# Shaping a nanobody against a Burkholderia chorismate pyruvate-lyase

The target is a probable chorismate pyruvate-lyase from Burkholderia, possibly just one domain of it. The site consists mostly of helices and loops, mixing hydrophobic side chains with histidines and charged residues.

Target sequence: MHWVDSIDIDVLPVEACWLQAGGSLTRRLQALGEYSLSVVSEHRAFPHADEMAGLEGFGAQDCWIREVVMSLDGVPCVCARTLVPTSGIDSDWQDVRKLGNVPLGHLLYHPSITRTCFEYSVVEGRSPLADLSLRFGRISGRRLARRSRFFKSEIPIQVSECFLPDFWSFAAPQVLEAECAG

Starting nanobody: QVQLQESGGGLVQPGGSLRLSCAASGRTDDIFTLGWFRQAPGKGREFVASIFWKLDITDYTDSVKGRFTISRDNAKNTMYLQMNNLKPEDTATYYCARIPTDGEKPGSQEEYHWGQGTQVTVSS

Predicted starting complex, target first:
């Protein structure tokens, strides 16, 4: 996958709004329907090349990896892939292993944590996030992704989120101005 | 509506101990974070410790690690801060807060709900 700092002009206004929206994605999704989260996997693996660049000095090690799918009214809408360098999962980020079905955001929106700006991608080629995104929802349709890093101290946690094709049916009829202006 | 009431503050000698309590009422679920913040005169409110209620996950600012322990009693909807080996620099008004776990930005205090505060004074 190819990650860029600014949104391509080929996205629709509603897509740009959701990709750029700060704050809790969980909170924004809950405004659209009955939210649920399922854990797809939790495992250790070496990060892919596109994932390593985002982890800077910490990308050349195994990571603890959590993959989830978030659904509205039982329909898969967003999948996410979280990478925690092993040095972080054994120290500052150890509690991430306790989450189960609790959304990760509940640990990240905290006084001691900062977040980087988003990077964006259109899902293409072979990557772990691309493979995850193809397991859910309809096969056809564009998959738009964003990622950022959170810091409690020096070791990042990288969160990558992919908006699945069916999500836009929920987003399009809602009050977009209120959601995006916030 | 969440309402927060602190208690347990007081005057103590250096090396002494106090236990603060924060009774939280009006909540309807266990997906929230409560925290302790403190404010010395002329300074902003600084983070001391927090507890994510559902999973009993705690966090502490570096200057209190090993000396302060946050805990909860789920049946009483009450958070505690056990403060041991108190130092003069711990002197402050201590506030209980509800920290939104789904706010607009990490670290922002704008969406917090605050209690009224309790004074802790560490002096010989």
């Amino acid at each position: 996958m190819h990650w860029v700092d600014s949104i391509d002009i080929d996205v629709l206004p509603v897509e740009a709004c959701w990709l750029q929206a700060g704050g809790s994605l969980t909170r924004r999704l809950q405004a659209l329907g009955e939210y649920s989260l399922s854990v797809v996997s939790e495992h250790r693996a070496f990060p892919h090349a596109d994932e390593m660049a985002g982890l800077e000095g910490f990308g050349a090690q195994d990571c603890w990896i959590r993959e989830v799918v978030m659904s509205l009214d039982g329909v898969p809408c967003v999948c996410a892939r979280t990478l925690v360098p092993t040095s972080g999962i054994d120290s500052d980020w150890q509690d991430v292993r306790k989450l189960g079905n609790v959304p990760l955001g509940h640990l990240l929106y905290h006084p001691s944590i900062t977040r980087t700006c988003f990077e964006y991608s259109v899902v293409e080629g072979r990557s772990p996030l691309a493979d995850l995104s193809l397991r859910f929802g309809r096969i056809s349709g564009r998959r738009l992704a964003r990622r950022s890093r959170f810091f409690k101290s020096e070791i990042p946690i990288q969160v990558s989120e992919c908006f699945l094709p069916d999500f836009w049916s929920f987003a399009a009829p809602q009050v977009l101005e209120a959601e995006c202006a916030g | 509506q969440v309402q927060l009431q602190e208690s347990g503050g007081g005057l103590v000698q250096p090396g002494g101990s106090l236990r603060l309590s924060c009774a939280a009422s009006g909540r309807t679920d266990d997906i929230f974070t409560l925290g302790w913040f403190r404010q010395a005169p002329g300074k902003g409110r600084e983070f001391v410790a927090s507890i994510f209620w559902k999973l009993d996950i705690t966090d502490y600012t570096d200057s209190v690690k090993g000396r302060f322990t946050i805990s909860r009693d789920n049946a009483k909807n009450t958070m505690y801060l056990q403060m041991n080996n108190l130092k003069p620099e711990d002197t402050a008004t201590y506030y209980c807060a509800r920290i939104p776990t789904d706010g607009e930005k990490p670290g922002s205090q704008e969406e917090y709900h605050w209690g009224q505060g309790t004074q802790v004074t560490v002096s010989s």

Nothing here is measured in a lab: both the structures and the effect of each change are computer predictions. Numbering is sequential along each chain, without an antibody scheme. Each mutant is built on and compared with the best design so far, called the reference, and all replacements are in the binder.

## The contacts around target His106

The first mutant combines Ile31 to Tyr in CDR1 with Pro106 to Ile in CDR3. Ile31 rests on target His106, and Pro106 on target Tyr109, Ile113, Arg115 and Phe150. Computed binding goes up, and this becomes the reference. Tyr31 also reaches target Val102, while Ile106 keeps the proline's partners. Either may bury more hydrophobic surface, apparently outweighing some rearranged and lost hydrogen bonds elsewhere.

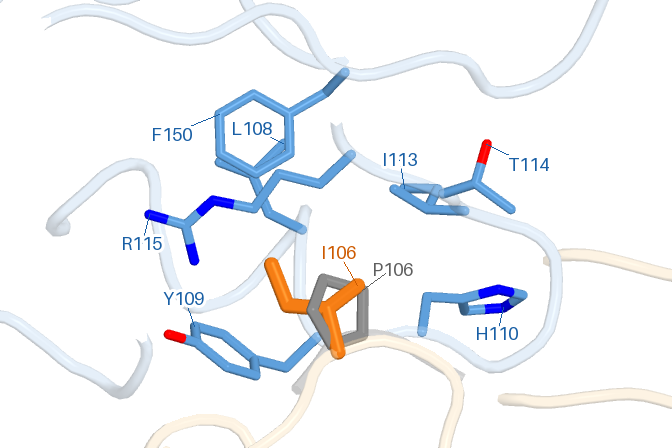
Pro106 to Ile near target Tyr109, Ile113, Arg115 and Phe150, with the old side chain gray, the new one orange and target residues blue. Each close-up shows one of several predicted models, with close polar atoms joined by dashes; the description keeps to bonds found in a majority of the models.

Leu55 to Gly removes a CDR2 side chain that lies against target Leu99 and Val102. Computed binding falls sharply, and the nanobody can no longer be placed reliably. Glycine probably leaves this hydrophobic patch uncovered and may also loosen the loop.

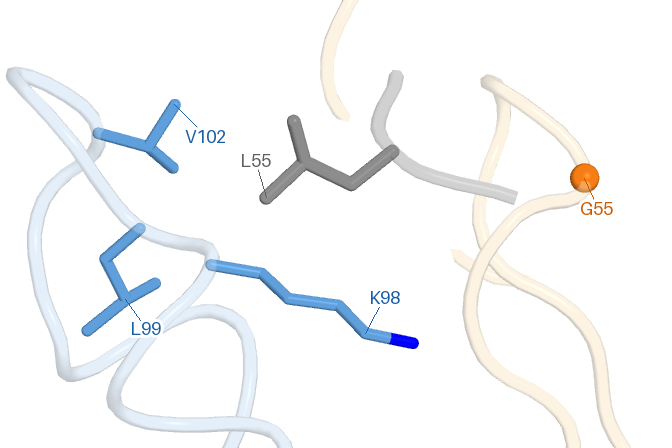
Leu55 to Gly, laid onto the reference pose beside target Lys98, Leu99 and Val102.

Next, Tyr31 to Asn comes with Thr101 to Ser in CDR3. Tyr31 covers target Val102 and His106, and Thr101 both touches and hydrogen-bonds to that histidine. Computed binding goes down. Ser101 keeps both interactions, but Asn31 only grazes its partners, so the missing aromatic ring is the likelier cause.

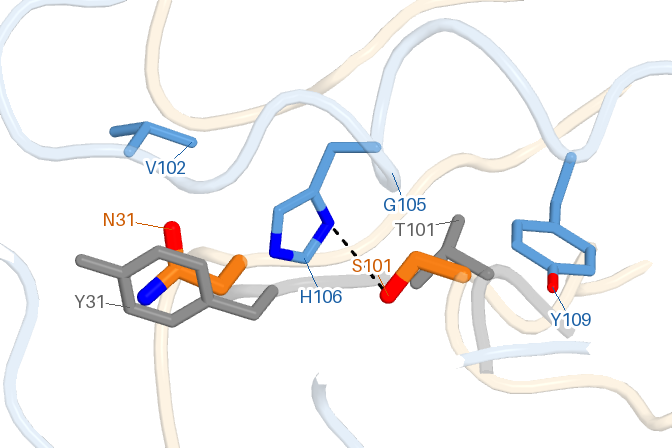
Tyr31 to Asn and Thr101 to Ser around target Val102, His106 and Tyr109.

In CDR2, Phe52 to Leu changes another ring that sits on target Val102 and His106. The result is a large drop in computed binding. Leu52 retains only the histidine contact, and binder Asp59 loses its hydrogen bond to target His110. Being hydrophobic is apparently not enough here without the ring's reach and flat face.

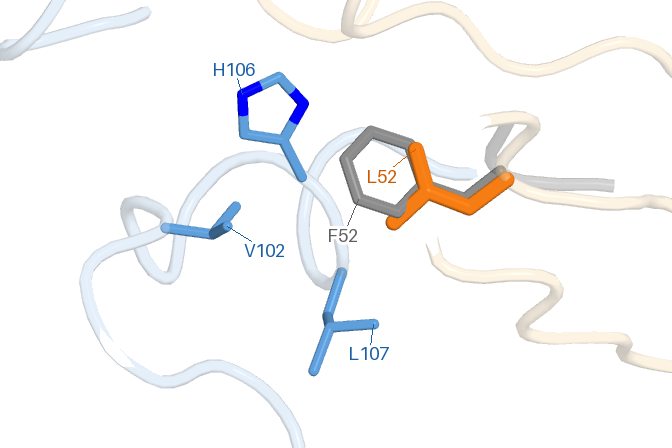
Phe52 to Leu beside target Val102, His106 and Leu107.

## CDR3 at target Arg27 and the nearby loops

Asp102 to Asn and Gly103 to Tyr alter neighbors in CDR3. Asp102 leans on target Arg27 and hydrogen-bonds to it through its own backbone, while Gly103 pairs backbone to backbone with target Ser24. Computed binding goes down steeply, leaving no dependable pose. Tyrosine may not fit where glycine approaches so closely, though losing a negative charge near arginine could contribute.

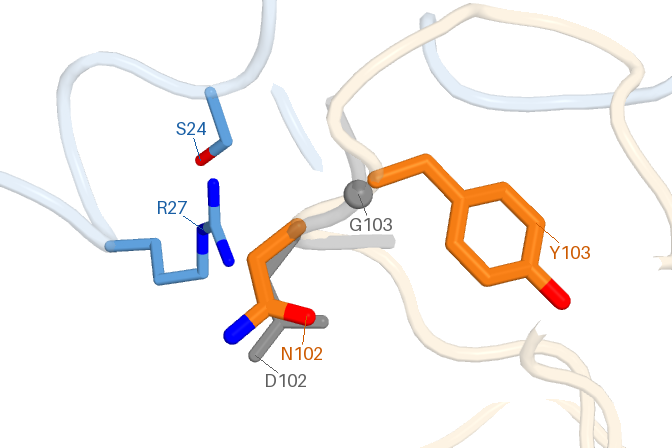
Asp102 to Asn and Gly103 to Tyr near target Ser24 and Arg27.

Another mutant pairs Asp102 to Gln, at that same arginine contact, with Gly107 to Asn, where the glycine only skims target His110, Pro111 and Ile113. Computed binding rises, and both replacements enter the reference. Gln102 keeps the backbone bond, extends to target Ser24 and His106, and hydrogen-bonds to target Gln30. Asn107 meets target Pro111 and bonds to its backbone. Both polar side chains plausibly bridge gaps, and their contributions cannot be separated.

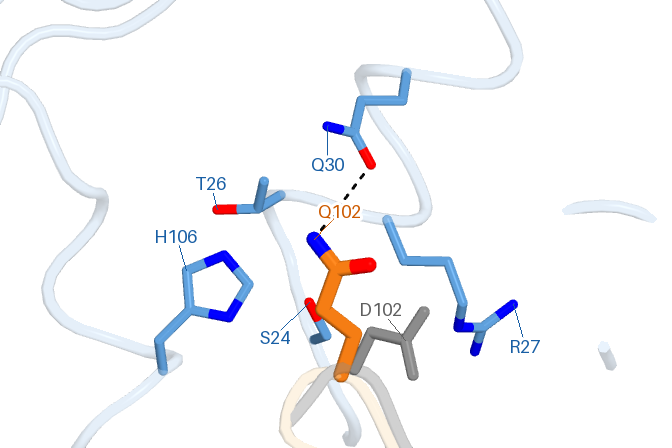
Asp102 to Gln among target Ser24, Arg27, Gln30 and His106.

## The target surface from Asp95 to Pro111

Thr58 to Asn in CDR2 is tested with Thr101 to Glu. Thr58 hardly reaches target Asp95, whereas Thr101 hydrogen-bonds to target His106. This pair lowers computed binding. Asn58 stays peripheral, and Glu101 touches the histidine without bonding to it. That loss may explain the decline, along with binder Phe52 parting from target Leu107 and binder Ile106 from target Ile113.

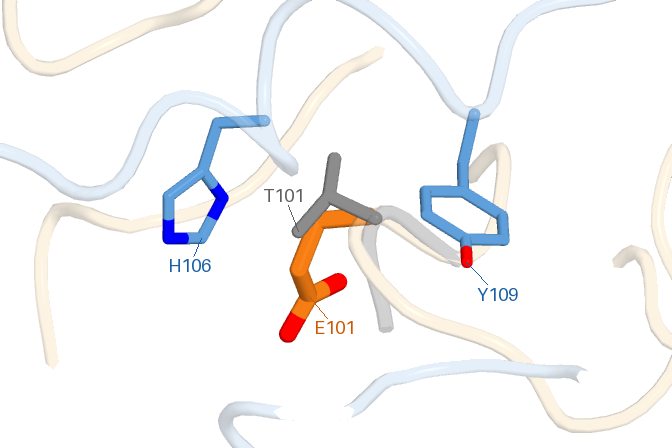
Thr101 to Glu beside target His106 and Tyr109.

Leu55 to Ile reshapes the side chain on target Leu99 and Val102, while Tyr112 to Trp enlarges a CDR3 residue at the fringe of target Pro111. Computed binding plunges, with no trustworthy pose to inspect. Isoleucine branches closer to the backbone and may fit the patch poorly, but the bulky tryptophan could also be responsible.

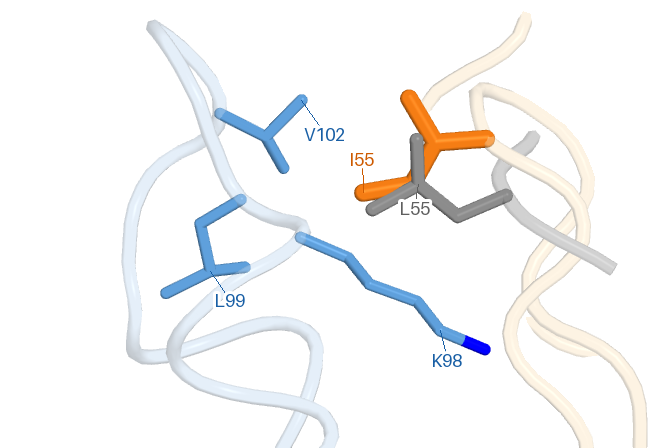
Leu55 to Ile near target Lys98, Leu99 and Val102.

Thr33 to Leu in CDR1 accompanies Asn107 to Thr. Thr33 just brushes target His106, and Asn107 bonds to the backbone of target Pro111. Computed binding goes far down, and the nanobody's placement becomes uncertain. Threonine may be too short to reach the target backbone, or leucine may disturb CDR1.

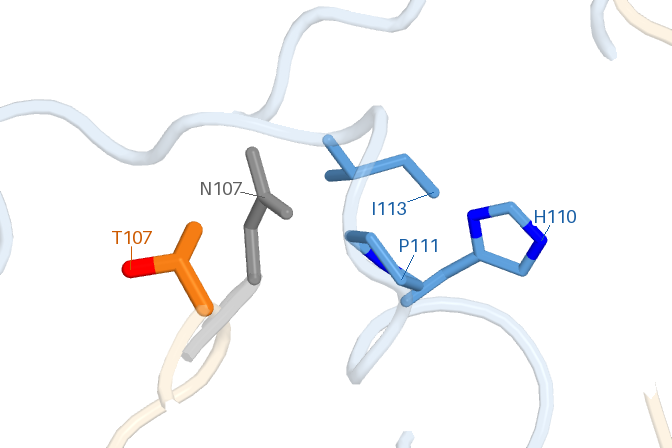
Asn107 to Thr beside target His110, Pro111 and Ile113.

Phe52 to Tyr adds a hydroxyl to the ring on target Val102, His106 and Leu107, while Thr101 to Ala removes one bonded to target His106. Together they bring computed binding down. Tyr52 keeps its contacts and now hydrogen-bonds to the histidine, which Ala101 merely touches. Binder Tyr31 loses target Val102 and binder Ile106 loses target Leu108, so the relocated bond may come with a poorer fit.

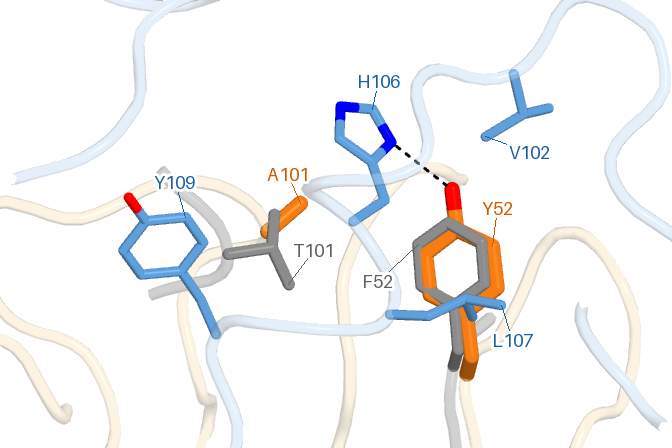
Phe52 to Tyr and Thr101 to Ala around target Val102, His106, Leu107 and Tyr109.

Tyr31 to Ile restores the starting residue where the ring covers target Val102 and His106, and Thr101 to Asn changes that histidine's hydrogen-bond partner. Computed binding declines. Ile31 misses the valine, and Asn101 bonds to the histidine's backbone instead. This fits a preference for the ring at binder position 31, although the altered bond may matter too.

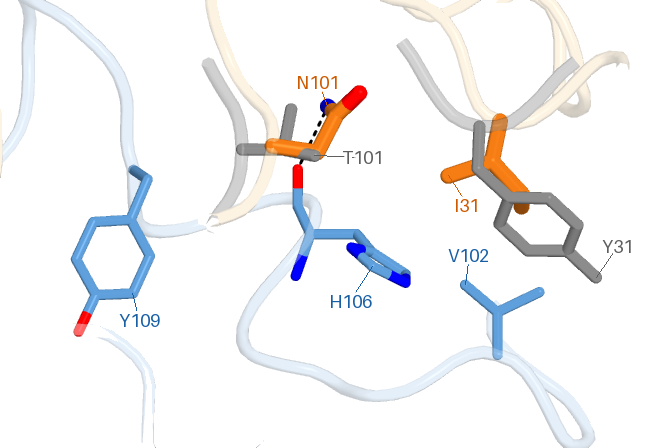
Tyr31 to Ile and Thr101 to Asn near target Val102, His106 and Tyr109.

Thr33 to Ala trims a marginal contact with target His106, and Leu55 to Lys puts a charge at the contact with target Leu99 and Val102. A steep fall in computed binding follows, without a credible pose. Lysine on a hydrophobic patch is the natural suspect, but the alanine's effect is not tested separately.

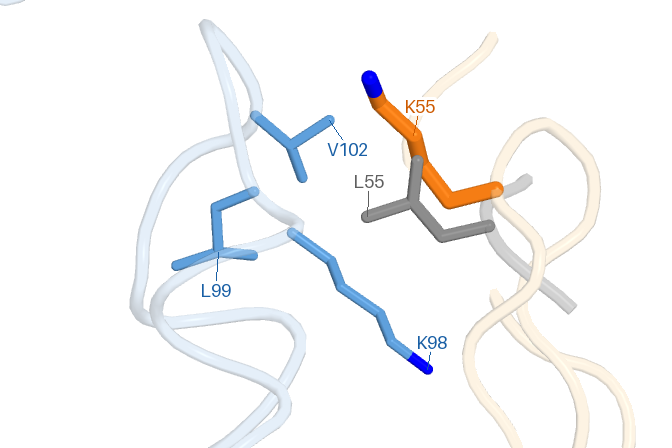
Leu55 to Lys beside target Lys98, Leu99 and Val102.

## CDR2 from target His110 to Asp95

Ser50 to Leu replaces a small CDR2 residue that hydrogen-bonds to target His110. Computed binding goes up, making this mutant the reference. Leu50 lies against target His110 and Pro111, and binder Asp59 switches its hydrogen bond from target Ser112 to His110. Binder Thr101 and Gly103 also gain contact with target Tyr109. Fuller nonpolar packing seems worth more here than the serine's bond.

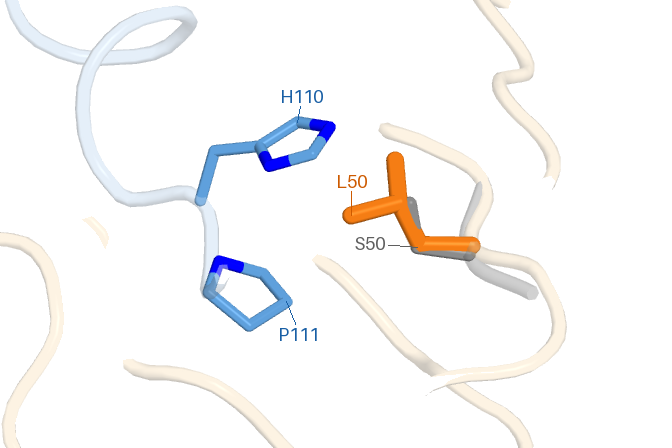
Ser50 to Leu against target His110 and Pro111.

Ile57 to Asp introduces an acid where the binder nestles against target Asp95, Lys98 and Leu107. Computed binding drops heavily, and no reliable complex emerges. Lost hydrophobic contact and repulsion from the target aspartate are likely reasons, despite the nearby lysine.

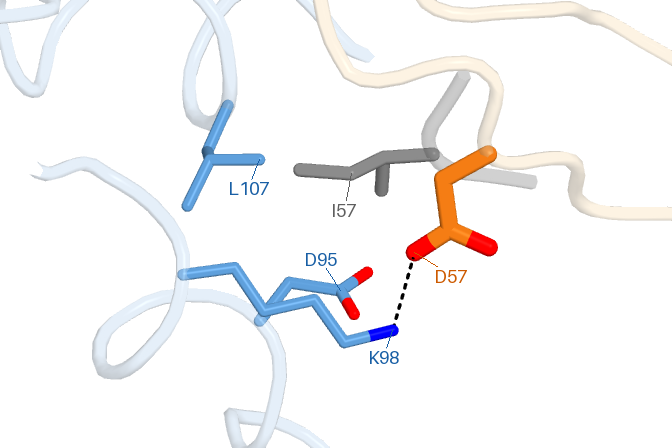
Ile57 to Asp near target Asp95, Lys98 and Leu107.

One position along, Thr58 to Arg changes a residue that scarcely meets target Asp95. Computed binding holds about level, so the reference keeps threonine. Arginine makes no closer contact, which suggests that this side chain points away from the interface.

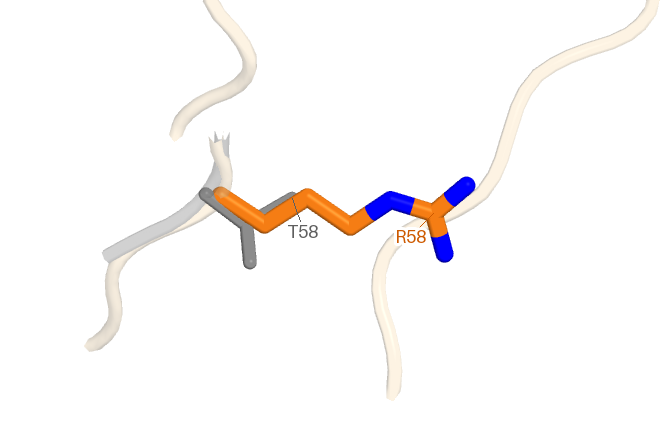
Thr58 to Arg, with no target residue close enough to draw.

## The contacts at target Lys152 and Arg27

Asp59 to Gln is combined with Thr101 to Ile. Asp59 hydrogen-bonds to target His110 and forms a salt bridge with target Lys152, while Thr101 bonds to target His106 and touches target Tyr109. Computed binding goes down sharply, and the pose is too uncertain to read. Glutamine lacks the charge and isoleucine the hydroxyl, so either could break a useful polar contact.

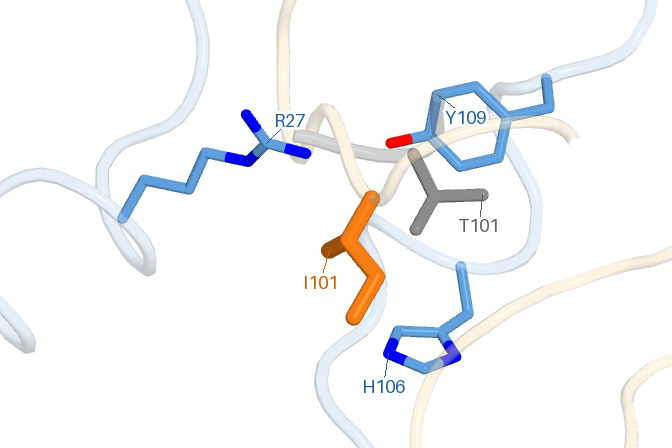
Thr101 to Ile among target Arg27, His106 and Tyr109.

In CDR3, Gln102 to Asp comes with Glu104 to Pro. Gln102 contacts target Ser24, Arg27, Gln30 and His106, and Glu104 forms a salt bridge with that arginine. Computed binding is essentially unchanged, and the reference stays. Asp102 retains only packing against the arginine, while Pro104 sits loosely near target Gly22, Gly23 and Tyr109. The contacts do not explain why these losses cost so little.

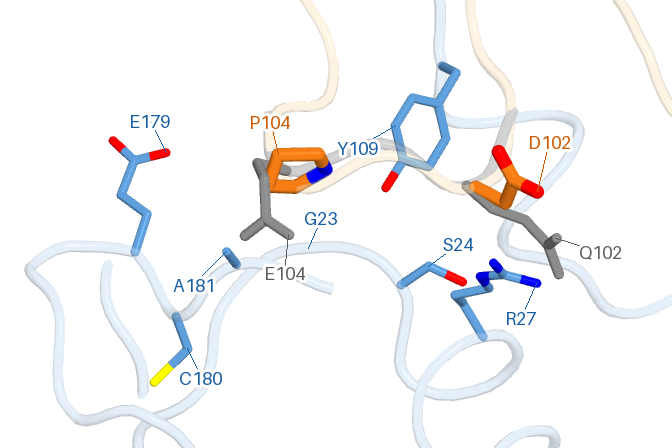
Gln102 to Asp and Glu104 to Pro near target Gly23, Ser24, Arg27 and Tyr109.

## The interface as a whole

The best design carries Ile31 to Tyr, Ser50 to Leu, Asp102 to Gln, Pro106 to Ile and Gly107 to Asn. Its computed binding is far above the starting nanobody's, and its interface is predicted with confidence.

Final nanobody: QVQLQESGGGLVQPGGSLRLSCAASGRTDDYFTLGWFRQAPGKGREFVALIFWKLDITDYTDSVKGRFTISRDNAKNTMYLQMNNLKPEDTATYYCARIPTQGEKINSQEEYHWGQGTQVTVSS

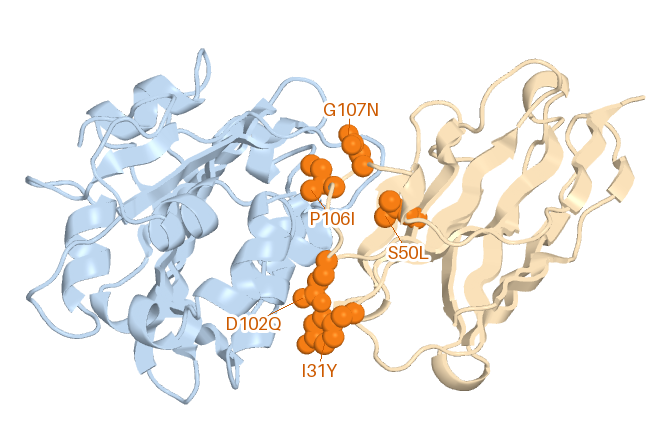
The final complex, with the target pale blue, the binder pale orange and side chains that differ from the start as orange spheres.

The predictions favor a hydrophobic CDR2 face, the part best supported by single replacements. That means Leu50 joining framework Phe37 and Phe47 around target Pro111, Phe52 across target Val102 and His106, Leu55 on target Leu99, and Ile57 against target Leu107.

Paired replacements suggest, less firmly, an aromatic ring at binder position 31, an acid at 59, threonine at 101, glycine at 103, a hydrophobic side chain at 106 and an amide able to reach the target backbone at 107. Binder positions 58, 102 and 104 appear more tolerant.

The predictions argue against shrinking binder Phe52 or Leu55, or putting charge at 57 and probably 55. Binder Thr101 also looks best left alone: every mutant that changes it lowers computed binding, though each carries a second replacement.